Side-chain swaps in a minibinder for a Rubrobacteraceae DUF697 protein

Target, a DUF697 domain-containing protein or one domain of it: MLGLRNLYRVFQESRSAARRRATLAVTGDSPEADTLADLLGAQRNADGAEAILTVTRTPGGVEVYLSGEAVEGAETVSLSTVSGEAVSGELAPRISDALEEDYLIPLGRAYPVLRRAICEEIIRHNARQNAVIGALPIPGADMPAITANQGRMVLGVAAAHGEELSMERARELVGVLAAGFGFRALSRQLLKLVPVAGWAAAGVVGYAGTLAMGRAAILYFERGKREPGPEERSEILHRAREEAEAFFARIRRR

Starting binder, 65 residues: SERLERALEILREQYEEAVRELREVERRFERDGPDNPEYFFEYFFLQIFIFDLIFYYNVFAAALA

The site is mostly helical and hydrophobic. The binder's second helix runs from target Tyr8 and Met167, past Met143 and the polar Thr147, to Leu191 and Val205. Its first helix meets target Trp199 and the loop at Pro139 and Gly140. All structures and binding outcomes here come from computation, and none has been measured.

1. Problem: Binder Pro34 grazes target Met167, while binder Tyr56 lies against target Met143 and Val205 and hydrogen-bonds to the backbone of Ala202 and Gly206. What happens with Pro34 to Val plus Tyr56 to Trp? Solution: The mutant ranks about level with the start, which is kept. Val34 finds no steady partner. Trp56 covers much the same patch without the hydrogen bonds, suggesting that a large ring may suffice.

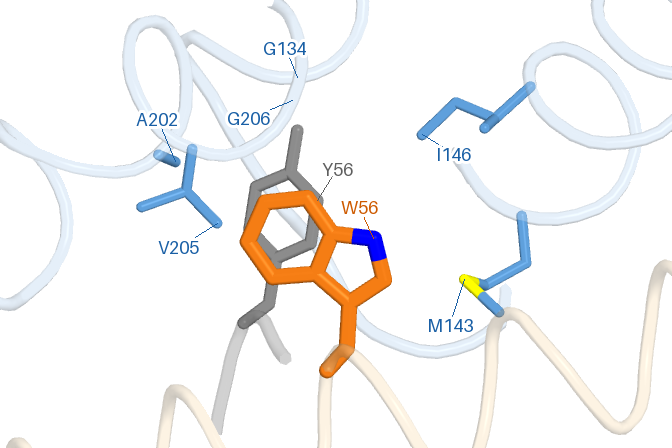
Tyr56 to Trp, with the old side chain gray, the new one orange and target residues, including Met143, Ala202 and Val205, blue. These views use one predicted model apiece and draw its polar contacts as dashes; a bond that most other predictions lack is treated as absent in the text.

2. Problem: Binder Phe51 rests against target Phe183. How does Phe51 to Ile fare? Solution: The swap is predicted to boost binding and is carried forward. Ile51 keeps that contact and adds target Ala178 and Phe181. A compact, branched chain probably fits this hydrophobic spot better than a broad ring.

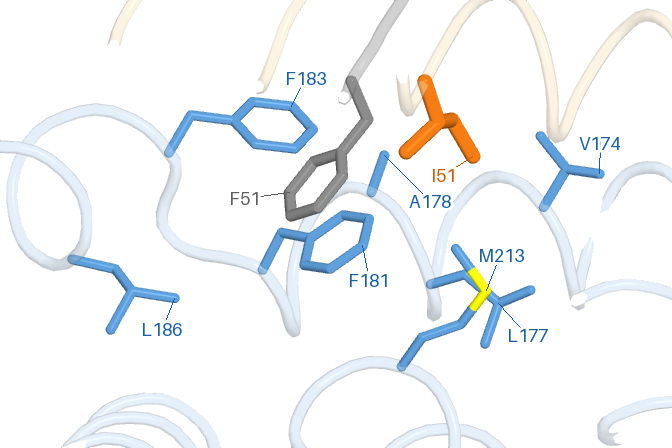
Phe51 to Ile beside target Ala178, Phe181 and Phe183.

3. Problem: Binder Tyr56 now touches target Met143 and Val205 and hydrogen-bonds to the Gly206 backbone, and binder Phe60 meets target Pro139. What follows from Tyr56 to Trp with Phe60 to Ala? Solution: The modelled interaction hardly changes, and neither swap is kept. Trp56 loses the hydrogen bond but reaches target Pro137, while Ala60 only brushes target Trp199. The ring at 60 may be dispensable, or the swaps may offset each other.

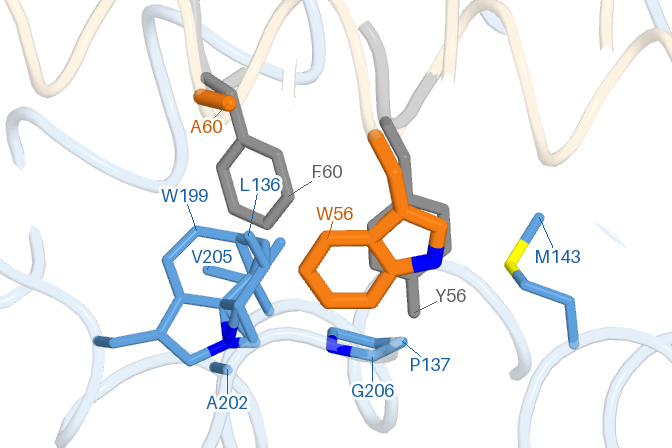
Tyr56 to Trp and Phe60 to Ala, with target Pro137, Met143, Trp199 and Val205.

4. Problem: Binder Asn58 makes only glancing contact with target Phe183 and Ser187. What does Asn58 to Met do? Solution: It is predicted to be harmless but no help, so Asn58 stays. Methionine settles against target Phe183 and Arg184, but other contacts fade, including binder Glu38 with target Tyr8. The gains and losses may cancel.

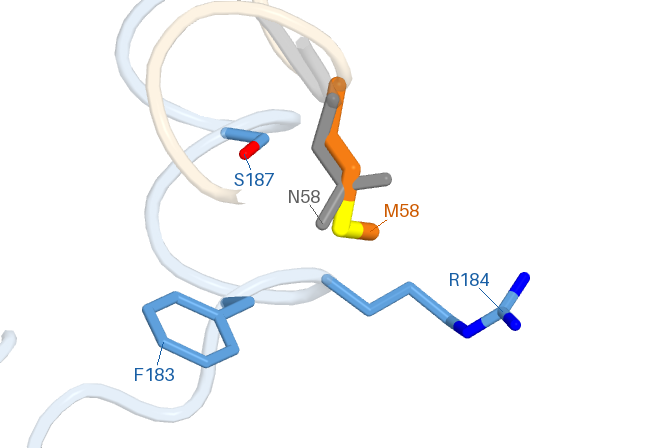
Asn58 to Met near target Phe183, Arg184 and Ser187.

5. Problem: Binder Asp52 touches target Met143 and hydrogen-bonds to target Thr147. How does Asp52 to Leu compare? Solution: It ranks far worse than the best design so far and is dropped. The mutant cannot be placed reliably on the target, so its contacts are unknown. Leucine is similar in size but its side chain cannot hydrogen-bond, which suggests that this polar link helps position the helix.

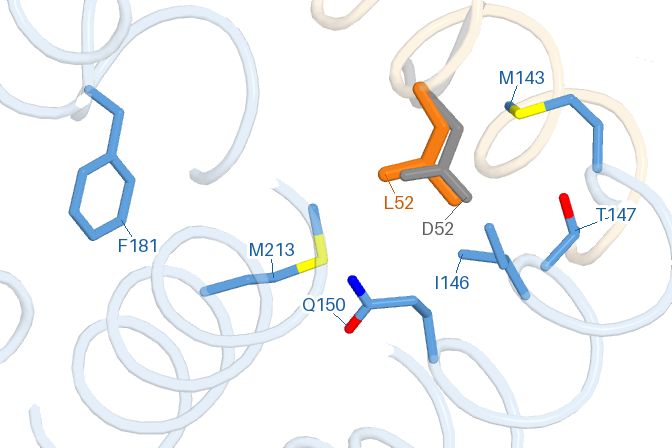
Asp52 to Leu among target Met143, Thr147 and Gln150.

6. Problem: Binder Phe45 contacts target Leu4, Thr147, Ala148, Gly151 and Leu155, and binder Phe49 contacts target Met1, Met143, Pro144 and Thr147. What is the effect of Phe45 to Thr with Phe49 to His? Solution: The pair is expected to hurt and is set aside. His49 gains a hydrogen bond to target Thr147, but Thr45 reaches only target Leu7. Lost hydrophobic coverage probably outweighs the new bond, though neither swap can be blamed alone.

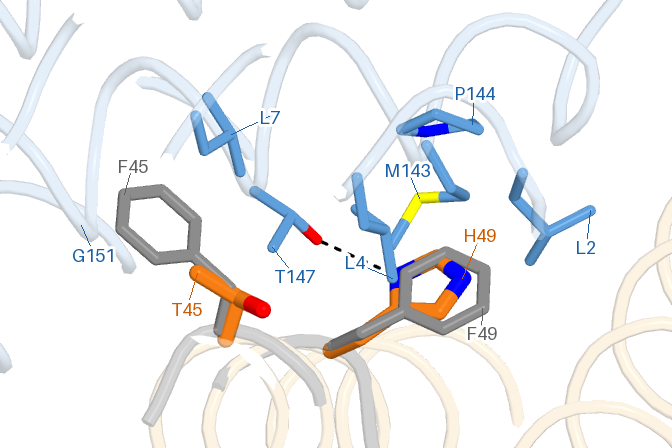
Phe45 to Thr and Phe49 to His, with target Leu7, Met143, Pro144 and Thr147.

7. Problem: Binder Ile48 sits against target Thr147, Gln150 and Met213. Does Ile48 to Leu matter? Solution: The modelled interaction gets stronger, making this the best design so far. Leu48 keeps only target Met213, while binder Leu11 gains target Met143 and binder Phe44 gains target Val174. Contacts alone do not explain the result. Leucine branches farther from the backbone and favors helices, so it may let the binder settle more comfortably.

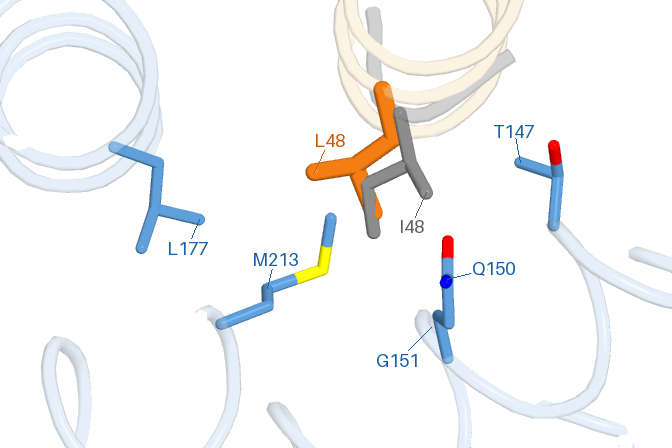
Ile48 to Leu next to target Thr147, Gln150 and Met213.

8. Problem: Leu11, on the binder's first helix, touches target Met143. What comes of Leu11 to Phe? Solution: This swap is predicted to be helpful and is retained. The ring holds target Met143 and extends to Gly140, and binder Phe60 picks up target Val194 and Val205. Glycine leaves the loop backbone exposed, plausibly giving a flat ring a place to rest.

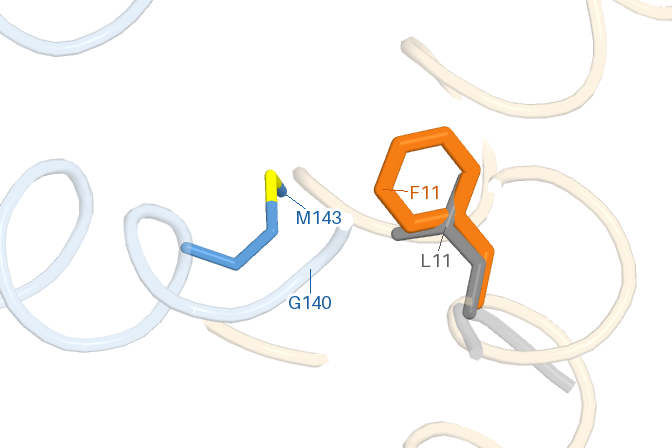
Leu11 to Phe alongside target Gly140 and Met143.

9. Problem: Binder Leu48 leans on target Met213. Where does Leu48 to Asn rank? Solution: It is predicted to diminish binding sharply, so leucine remains. The binder shifts on the target, and Asn48 meets target Phe181 instead. Burying an amide without hydrogen-bond partners is costly, which may explain why this position prefers a nonpolar chain.

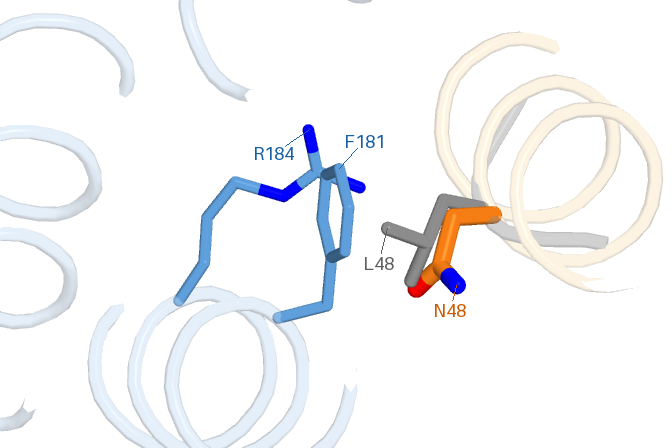
Leu48 to Asn, with the old binder laid onto the new pose, near target Phe181 and Arg184.

10. Problem: Binder Tyr56 still contacts target Met143 and Val205 and bonds to the Gly206 backbone. What about Tyr56 to Thr? Solution: The modelled interaction gets weaker, and the swap is discarded. Thr56 retains only target Val205. Since the tryptophan mutants also lacked the hydrogen bond yet held their rank, the missing bulk is the likelier cause.

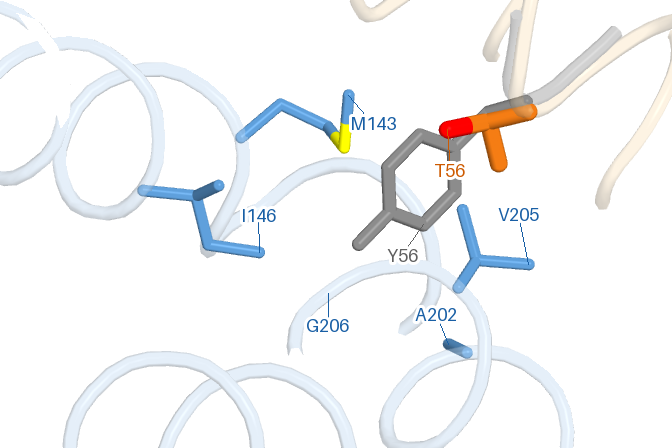
Tyr56 to Thr with target Met143, Val205 and Gly206.

11. Problem: Binder Phe40, early in the second helix, covers target Leu165, Ser166, Met167 and Ala170. How does Phe40 to Ile perform? Solution: Predicted binding is about the same, and the best design so far stands. Ile40 keeps all but target Ala170, which binder Tyr43 takes up. A smaller hydrophobic chain seems adequate here.

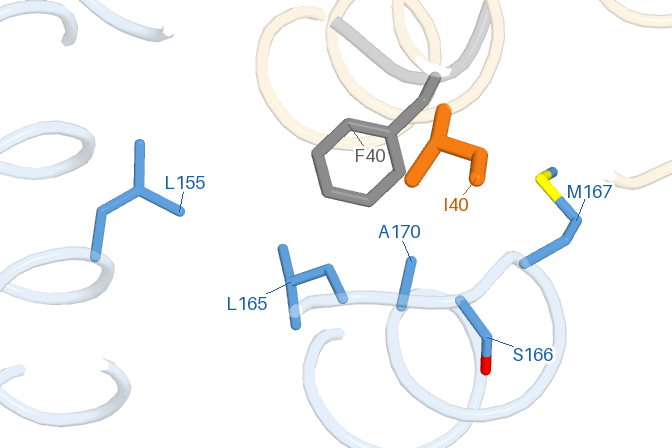
Phe40 to Ile beside target Leu165, Ser166, Met167 and Ala170.

12. Problem: Binder Leu53 adjoins target Met143. What results from Leu53 to Asn? Solution: The ranking is essentially unchanged, and Leu53 is kept. Asn53 only skims target Met143. That contact probably matters little because binder Phe11, Phe49 and Tyr56 also surround this methionine.

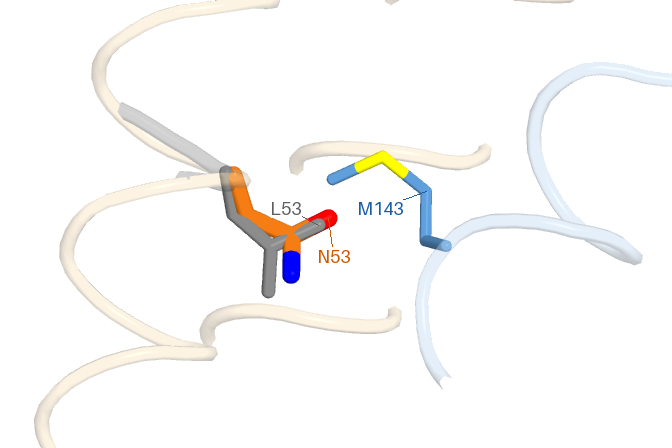
Leu53 to Asn next to target Met143.

13. Problem: Binder Phe40 lies over target Leu165 to Met167 and Ala170, while binder Phe45 now touches target Met1, Leu7, Pro144 and Thr147. What do Phe40 to Ile and Phe45 to Met do together? Solution: They are expected to help, and both are carried forward. Ile40 holds target Leu165 to Met167, Met45 lies against target Thr147 and Gly151, and binder Phe41 gains target Leu155. Ile40 alone made little difference, which points to Met45, by itself or in combination. Its flexible hydrophobic chain may follow the target helix more closely than a rigid ring.

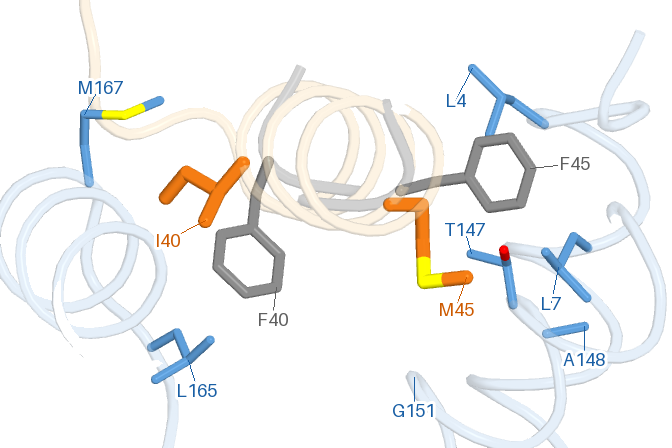
Phe40 to Ile and Phe45 to Met, with target Thr147, Gly151, Leu165 and Met167.

14. Problem: Binder Glu38 lies along target Tyr8. How does Glu38 to Asp turn out? Solution: The swap is predicted to be harmful and is not adopted. Asp38 hydrogen-bonds to target Tyr8, but binder Pro34 loses target Met167 and binder Leu46 loses target Leu4. With the charge unchanged, the shorter reach probably costs more in packing than the bond repays.

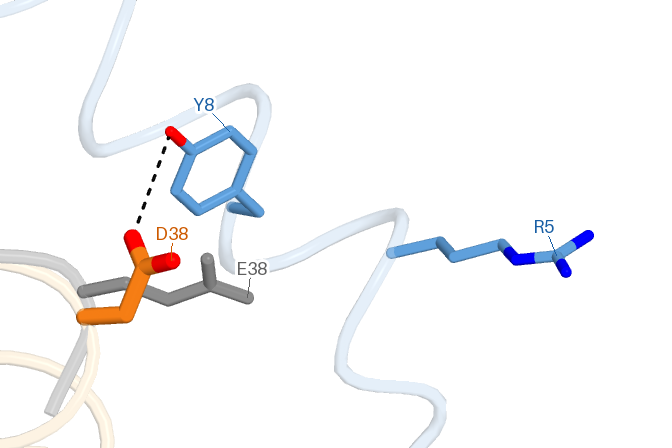
Glu38 to Asp near target Arg5 and Tyr8.

15. Problem: Binder Arg3 rests on target Trp199, and binder Glu42 on target Leu4. What happens when Arg3 to Glu and Glu42 to Lys reverse both charges? Solution: The mutant ranks alongside the best design so far without replacing it. Glu3 has no lasting target contact, while Lys42 still touches target Leu4, presumably through its hydrocarbon stem. Neither charge appears decisive, although opposing effects could be hidden.

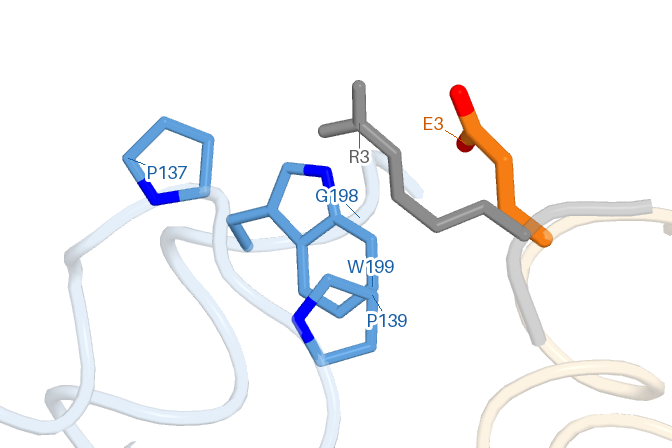
Arg3 to Glu with target Pro139, Gly198 and Trp199.

The best design overall is mutant 13, carrying Leu11 to Phe, Phe40 to Ile, Phe45 to Met, Ile48 to Leu and Phe51 to Ile. It ranks far better than the start, and its interface is predicted with confidence.

Final sequence: SERLERALEIFREQYEEAVRELREVERRFERDGPDNPEYIFEYFMLQLFIIDLIFYYNVFAAALA

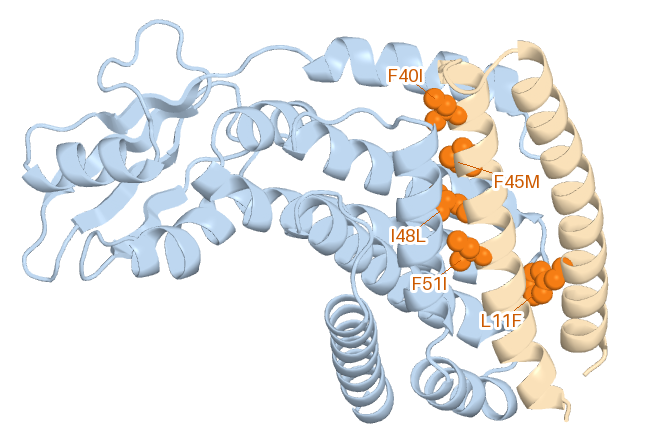
The whole final complex, with the target pale blue, the binder pale orange and side chains that differ from the start as orange spheres.

For this target, the predictions favor a hydrophobic helix face with a polar anchor, binder Asp52 bonded to target Thr147. Around that anchor, shape seems to count for more than size: leucine at binder position 48 against target Met213, isoleucine at 51 against target Ala178 and Phe181, and probably methionine at 45 over target Gly151. Large aromatic rings are favored at binder position 11, by target Gly140, and at 56, between target Met143 and Val205. Glutamate suits position 38, against target Tyr8.

Binder positions 40, 53 and 58 tolerate the swaps tried, as do 3, 34, 42 and 60 within paired swaps. The predictions argue most strongly against making position 52 nonpolar or position 48 polar. They also disfavor shortening the side chain at 38 or 56, or putting smaller polar residues at 45 and 49 together, even where a new hydrogen bond results.